User: A phenylalanine sits among leucines on the helical face of this target, an Hpt domain-containing protein from unclassified Flavobacteriaceae. How does a nanobody meet it?

The target sequence: MDTPNLNYIKELSDGDKKFEEKLLSVLKKEFPLELNSFLNNYQKKDYKKSAEDVHKLKHKISILGLVNGYRVATDFENELKLESDSLYESFMQIINQIKLFLKINPL

The starting nanobody: EVQLVESGGGLVQPGGSLRLSCVGSGRFLRYSDPGWYRQAPGQEPEFLARIYTDGSTYYADSVKGRFTISRDLAKSTVYLQMDYLKPEDTAVYYCNARLDGLSLSAWGQGTQVTVSS

A model of the two together, with the target as the first chain:
Amino acid sequence: MDTPNLNYIKELSDGDKKFEEKLLSVLKKEFPLELNSFLNNYQKKDYKKSAEDVHKLKHKISILGLVNGYRVATDFENELKLESDSLYESFMQIINQIKLFLKINPL
Amino acid sequence: EVQLVESGGGLVQPGGSLRLSCVGSGRFLRYSDPGWYRQAPGQEPEFLARIYTDGSTYYADSVKGRFTISRDLAKSTVYLQMDYLKPEDTAVYYCNARLDGLSLSAWGQGTQVTVSS
């Protein structure tokens, strides 16, 4: 049941197709920037900044309807604040689902 | 293409009341934290009130007890009820909202409120 989808975005836009397209456009623009920031900070072992990046990314995860993914991201964010990273691979699996989803959905 | 549109401004006598409305695209206002600001000529914008998605509210001290923010979720509309208006309340009033989780925010064009004898 934890599959990326546009249900929240469609609920928010309430049939306003131009607004729906704007929401998706902003998501598609911001997600790669936030992900790149995370990967750079994580590579440098700056776990405090990595947690800040995960915080932003988890909202995108939630917007795409990934309820369990949001829980994993929240736990990972909290781990990073304590300088632990055991959930990295689980988090990246969620990220990779989103990357594929956004690539397939051109709008 | 997020638009916020204010209405309900006008001329009112001291001690009078006005209700401002703010309407937004789709359900933007339902899923954001809309607020009201005002700006008198030559002044910086002043925050007045905000309503959060959980329904809680926050008011600036200058208007607490006189102004009430509310919303109608079915109409995607946010209101500012202004009571006991004073000449110093004269300003252009703006609504503003930001969608949590995306860098998407909007300001209205403003509506003039004039409190004068």

Advisor: Every structure and outcome here is computed rather than measured. With each chain numbered sequentially, that residue is the target's Phe19, covered by the binder's Val2 and Phe28. The binder's CDR1 loop also lies against Tyr8, Glu11, Leu12 and Asp14, while CDR3 reaches Val26, Leu27, Glu30, Lys60 and Ile63. This design is the first template, and each round is compared with the best so far.

User: How does the binder substitution Leu99→Lys change affinity for the target?

Advisor: It probably lowers it sharply. Leu99, in CDR3, rests on the target's Leu12, and with lysine no reliable complex emerges. A charge likely suits this greasy contact poorly.

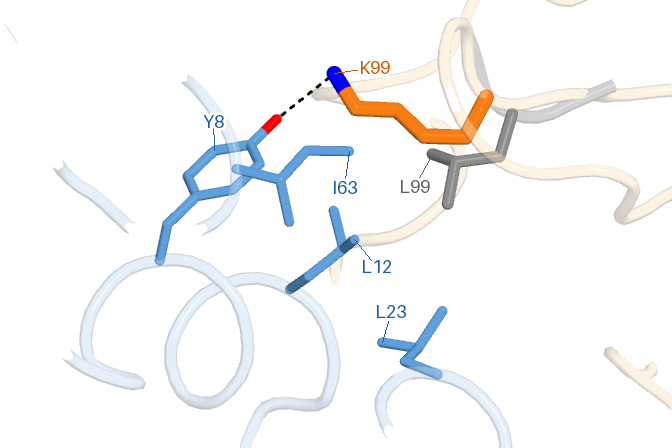
Leu99→Lys near Tyr8, Leu12, Leu23 and Ile63, with the old side chain gray, the new one orange and target residues blue. Here and below, any dashes link polar atoms that lie close in one sampled model; the text counts only contacts that most of the models share.

User: Weaker or stronger: the binder with Arg27→Trp + Phe28→Ile + Leu99→Arg + Gly101→Ala?

Advisor: Much weaker, by prediction, with no dependable placement. Tryptophan cannot make Arg27's salt bridges to the target's Glu11 and Asp14, and position 99 is charged again. The residues meeting the target's Phe19 and Lys60 change too, so blame cannot be assigned.

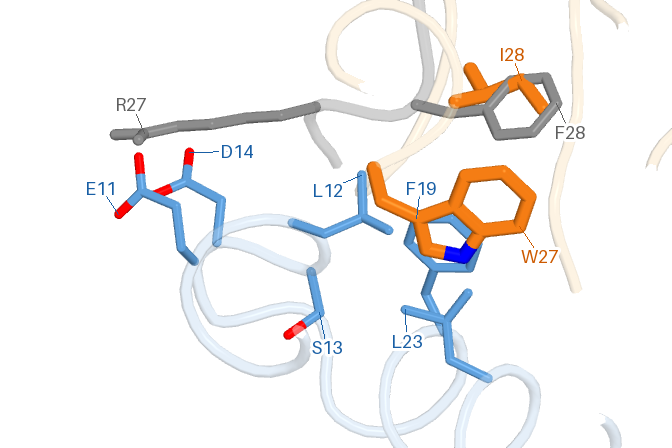
Arg27→Trp + Phe28→Ile, overlaid on the template's pose, near the target's Glu11, Asp14 and Phe19.

User: Could Arg27→Ser + Leu99→Pro + Leu102→Phe + Leu104→His cost the binder some of its grip?

Advisor: Yes, the modelled grip loosens greatly and the pose becomes uncertain. Besides Arg27, three leucines go: those touching the target's Leu12, its Lys22, and the patch of Val26, Leu27, Lys60 and Ile63 around binder position 102. Lost nonpolar fit may contribute.

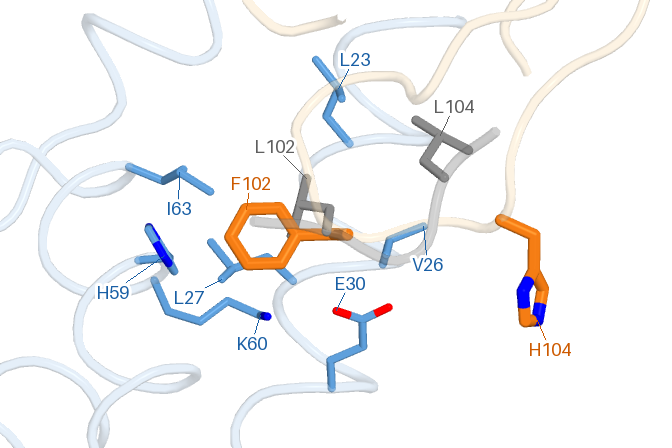
Leu102→Phe + Leu104→His, overlaid on the template's pose, near the target's Leu23, Val26 and Ile63.

User: What does Gly26→Asp + Arg27→Lys + Leu102→Ile do to affinity?

Advisor: It probably lowers it, and the binder finds no convincing position. Gly26 only grazes the target's Leu12 to Asp14 stretch, where an added acid might be repelled. Lysine and isoleucine preserve charge and greasiness but alter shape.

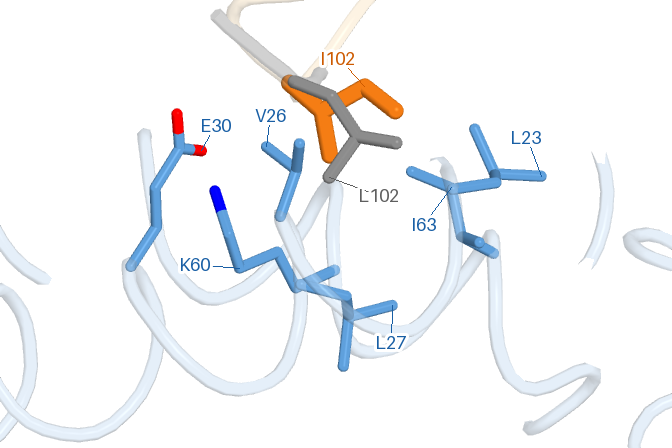
Leu102→Ile near the target's Val26, Leu27 and Ile63.

User: Weaker or stronger with Arg27→Asn + Asp54→Ser + Tyr58→Asn + Leu104→Val?

Advisor: Stronger, as predicted, and this becomes the template. Asn27 trades the salt bridges for a hydrogen bond to the backbone of the target's Glu11. Val104 contacts Leu23 and Val26 instead of Lys22, plausibly a better nonpolar match. The CDR2 positions, 54 and 58, make no lasting contact, and no substitution can be credited alone.

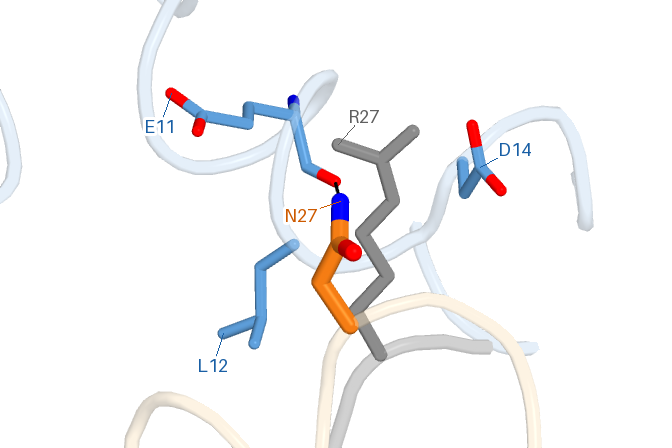
Arg27→Asn near the target's Glu11, Leu12 and Asp14.

User: Could Asn27→Gly + Tyr31→Glu + Leu102→Gly loosen the grip?

Advisor: Yes, severely in the prediction, leaving no trustworthy pose. The glycines strip away two contacting side chains. Tyr31 lies on the target's Tyr8 and Leu12 and hydrogen-bonds to Glu11, which glutamate might repel.

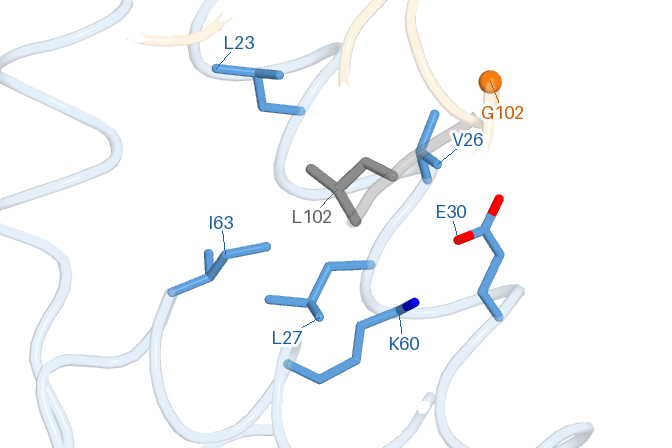
Leu102→Gly, overlaid on the template's pose, near the target's Val26, Leu27 and Ile63.

User: How does Leu99→Phe + Gly101→Glu + Leu102→Phe + Ser103→Gly change affinity?

Advisor: It probably falls steeply, and the docking is unresolved. Two rings replace fitted leucines, a charge appears where Gly101's backbone bonds to the target's Lys60, and Ser103 loses the hydroxyl that bonds to Glu30. Any of these could matter.

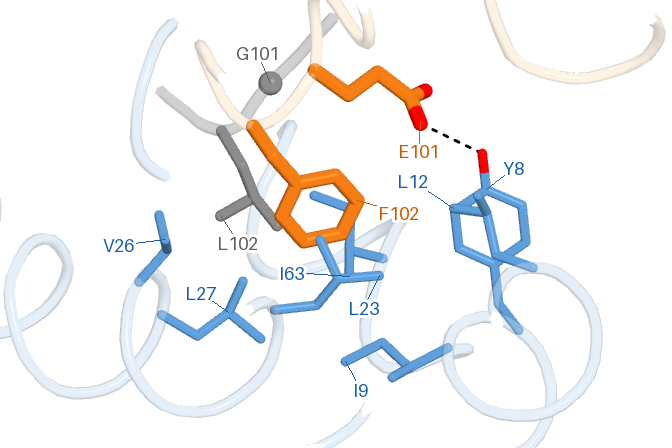
Leu102→Phe + Gly101→Glu near the target's Tyr8, Leu23, Val26 and Ile63.

User: Is the binder weaker or stronger with Tyr31→Phe + Asp100→Glu + Gly101→Ile?

Advisor: Weaker, in the model. Ile101 keeps the backbone bond to the target's Lys60 and adds packing on Tyr8, His59 and Ile63, while binder Ser25 reaches Phe19. But Phe31 cannot hydrogen-bond to Glu11, Glu100 loses a faint touch on His59, and Val104 leaves Leu23. Added packing does not guarantee a net gain.

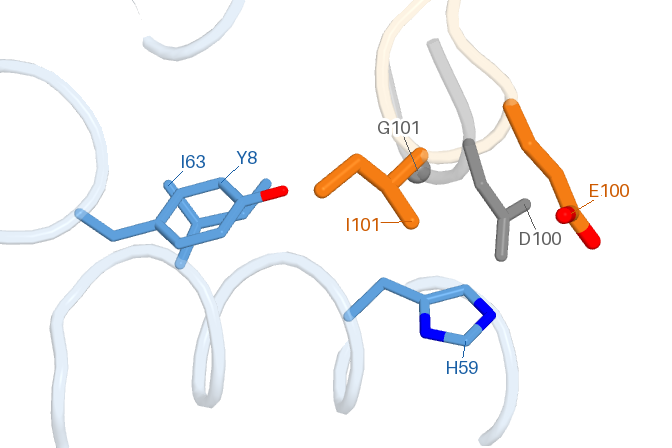
Gly101→Ile + Asp100→Glu near the target's Tyr8, His59 and Ile63.

User: Could Phe28→Trp cost some grip?

Advisor: Yes, the computed loss is large, with no settled binding mode. Phe28 packs against the target's Phe19. Tryptophan is also aromatic, but its larger ring may be awkward in this version of the loop.

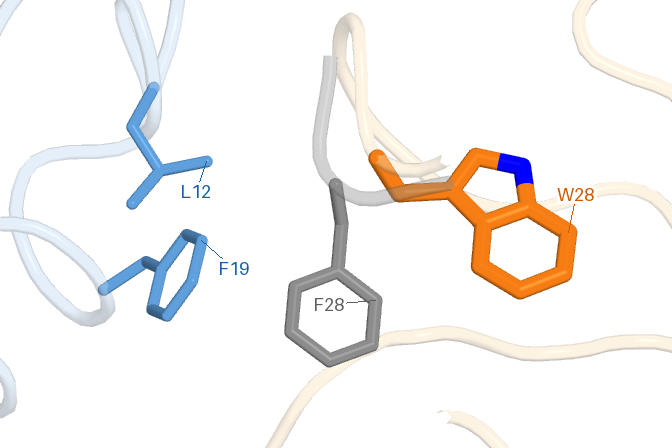
Phe28→Trp, overlaid on the template's pose, near the target's Leu12 and Phe19.

User: What happens to affinity with Leu99→Arg + Asp100→Phe + Leu102→Glu + Ser103→Lys?

Advisor: It probably drops a long way, and no credible complex forms. Charges replace the leucines facing the target's Leu12 and Val26 regions, where shedding water would be costly. Whether Lys103 could pair with Glu30, or Phe100 with His59, stays unknown.

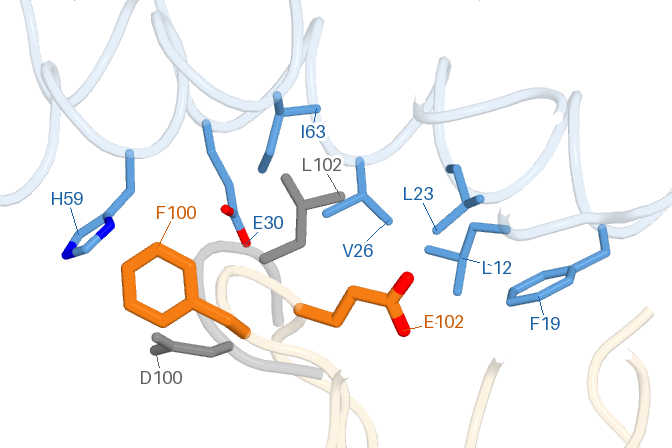
Leu102→Glu + Asp100→Phe, overlaid on the template's pose, near the target's Leu23, Val26 and His59.

User: Weaker or stronger: the binder with Leu29→Phe?

Advisor: Stronger, by prediction, making it the new template. Neither residue holds a contact with the target, but nearby Asn27 gains packing on Glu11 and both backbone and side-chain hydrogen bonds to the target's Asp14. Phenylalanine may help indirectly by shaping CDR1.

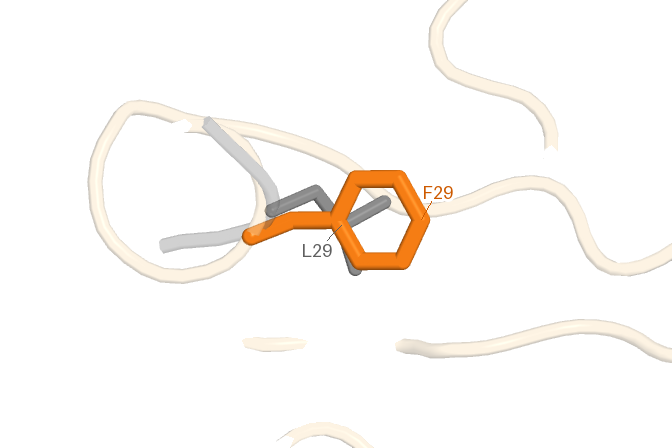
Leu29→Phe, with no target residue close enough to draw.

User: Could Pro34→Leu loosen the grip?

Advisor: No, the predicted grip stays about as before. This CDR1 position stays off the target with either side chain, and the template keeps proline.

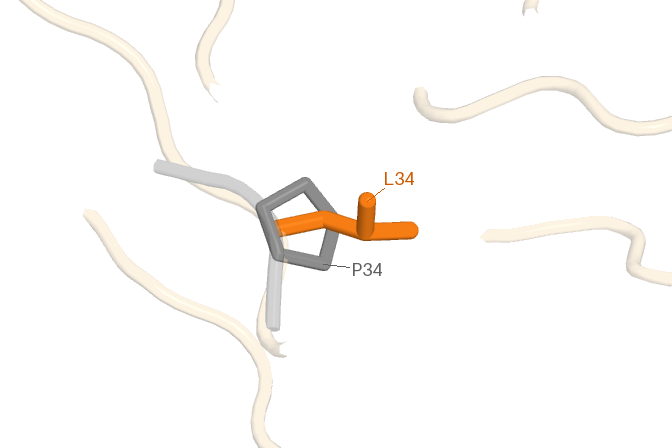
Pro34→Leu, with no target residue within drawing range.

User: How does Gly26→Ser + Asn27→Pro + Leu102→Asp + Ser103→Gln change affinity?

Advisor: It probably lowers it greatly, leaving the placement in doubt. Proline lacks the hydrogen-bond donors Asn27 offers around the target's Glu11 and Asp14. Aspartate brings charge to Leu23, Val26, Leu27 and Ile63, and the serine bonded to Glu30 goes too.

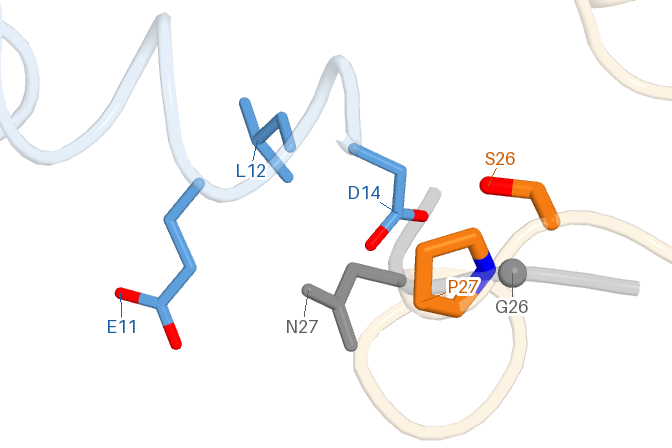
Asn27→Pro + Gly26→Ser, overlaid on the template's pose, near the target's Glu11, Leu12 and Asp14.

User: Weaker or stronger with Asn27→Arg + Phe28→Trp + Tyr31→Arg?

Advisor: Weaker, as modelled. Arg27 merely brushes the target's Glu11 and Asp14, without its former salt bridges. Arg31 lies on Tyr8 and Leu12 but loses the bond to Glu11. Trp28 does pack on Leu12 and Phe19 here, so its fit seems to depend on its neighbours.

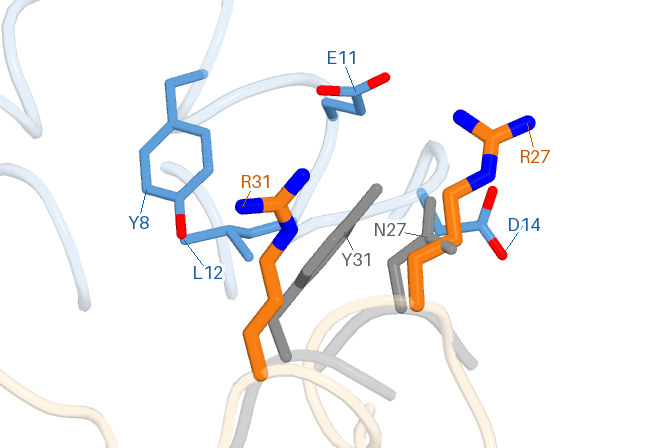
Asn27→Arg + Tyr31→Arg near the target's Tyr8, Glu11, Leu12 and Asp14.

User: Could Asn27→Tyr + Gly101→Leu + Ser103→Asn + Val104→Ser cost some grip?

Advisor: Yes, a great deal by prediction, and no clear pose remains. The small residues bonded to the target's Asp14, Lys60 and Glu30 all grow. Serine is also probably a poor substitute for Val104 against Phe19, Leu23 and Val26.

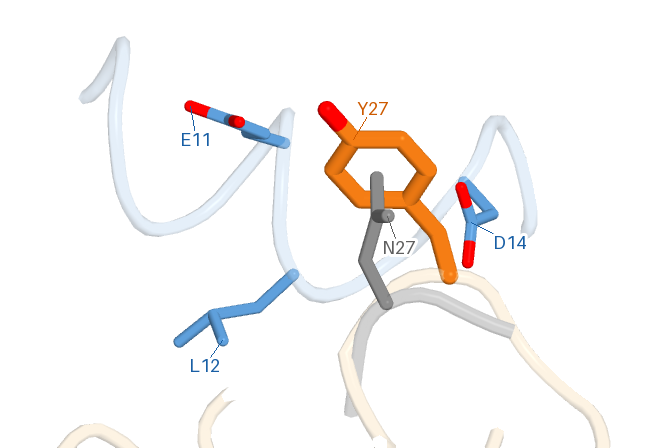
Asn27→Tyr, overlaid on the template's pose, near the target's Glu11, Leu12 and Asp14.

User: What does Tyr31→Ala + Arg98→Gln + Ser105→Asp do to affinity?

Advisor: It probably raises it, and all three enter the template. Ala31 gives up tyrosine's packing and hydrogen bond to the target's Glu11, only skimming Tyr8 and Leu12. CDR3 positions 98 and 105 have no persistent contact before or after. The contacts do not explain this gain.

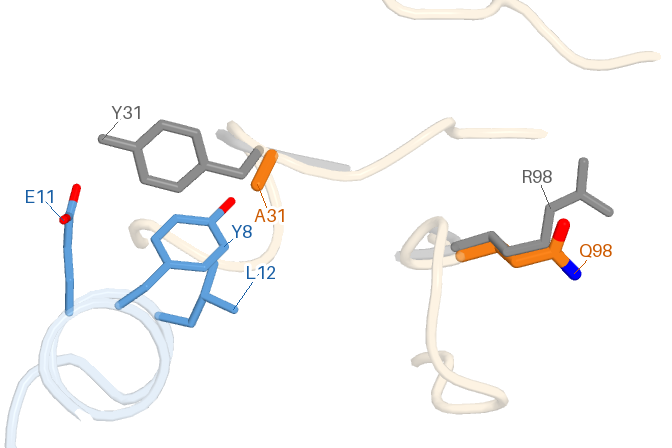
Tyr31→Ala + Arg98→Gln, with the target's Tyr8, Glu11 and Leu12.

User: Weaker or stronger: the binder with Ala31→Ile?

Advisor: Far weaker, by prediction, with no reliable docking. Alanine sits lightly beside the target's Tyr8 and Leu12. Since the larger tyrosine fits in earlier templates, isoleucine's branching close to the backbone is a likelier problem than size alone.

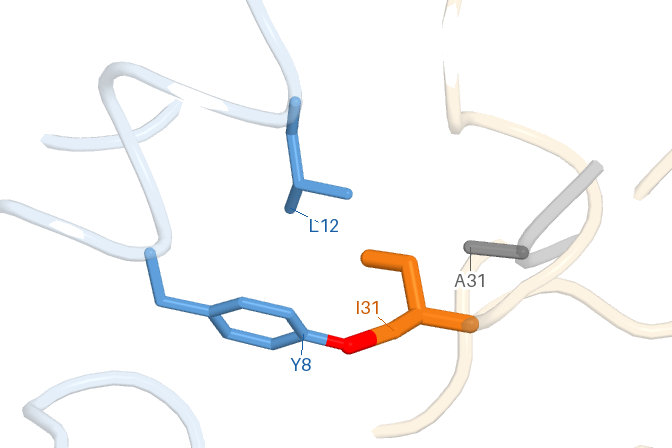
Ala31→Ile near the target's Tyr8 and Leu12.

User: Could Ser103→Met loosen the grip?

Advisor: Yes, the modelled grip loosens. Methionine keeps the backbone bond to the target's Glu30 but swaps the side-chain hydrogen bond for packing, and binder Leu102 loses touch with Leu23. A small hydroxyl seems to suit this carboxylate better.

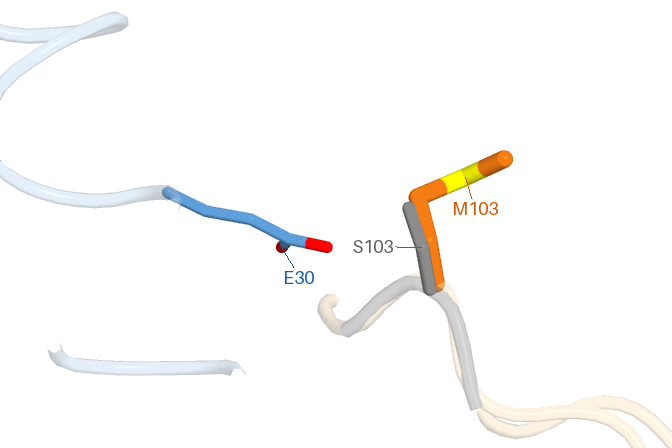
Ser103→Met beside the target's Glu30.

User: How does Asn27→Met + Asp100→Trp + Ser103→Tyr change affinity?

Advisor: It probably lowers it. Met27 packs on the target's Tyr8, Glu11 and Leu12 but loses asparagine's hydrogen bonds. Tyr103 keeps only the backbone bond to Glu30, and Trp100 hardly reaches Ile63. Binder Leu102 gains contact with Lys60, apparently too little to compensate.

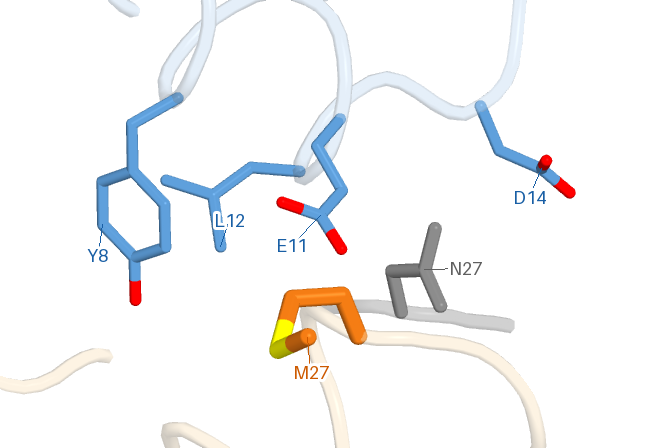
Asn27→Met near the target's Tyr8, Glu11, Leu12 and Asp14.

User: Which design comes out best overall?

Advisor: The one carrying Arg27→Asn + Leu29→Phe + Tyr31→Ala + Asp54→Ser + Tyr58→Asn + Arg98→Gln + Leu104→Val + Ser105→Asp. It is predicted to bind far better than the start, though its modelled interface is only moderately certain.

Its sequence: EVQLVESGGGLVQPGGSLRLSCVGSGNFFRASDPGWYRQAPGQEPEFLARIYTSGSTNYADSVKGRFTISRDLAKSTVYLQMDYLKPEDTAVYYCNAQLDGLSVDAWGQGTQVTVSS

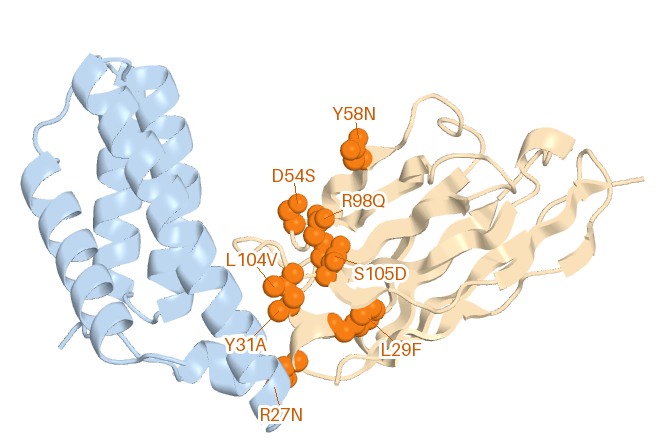
The final complex, with the target pale blue, the binder pale orange and side chains that differ from the start as orange spheres.

User: What does this target want from a binder?

Advisor: The predictions favor a nonpolar centre edged with hydrogen bonds. The binder's Val2 and Phe28 cover the target's Phe19, Val104 meets Phe19, Leu23 and Val26, and Leu102 lies against Leu23, Val26, Leu27 and Ile63. Every design replacing Leu102 fares worse, though always with other substitutions present.

At the edges, they favor small polar side chains: Asn27 for the target's Glu11 and Asp14, and Ser103 for Glu30. The backbones of binder Gly101 and Glu1 bond to Lys60 and Asp16, and Phe29 seems to help without touching the target.

They argue against lysine in place of Leu99, and against tryptophan at 28, isoleucine at 31 or methionine at 103 as lone substitutions. More tentatively, they disfavor charge against the nonpolar patch and trading the edge hydrogen bonds for bulk.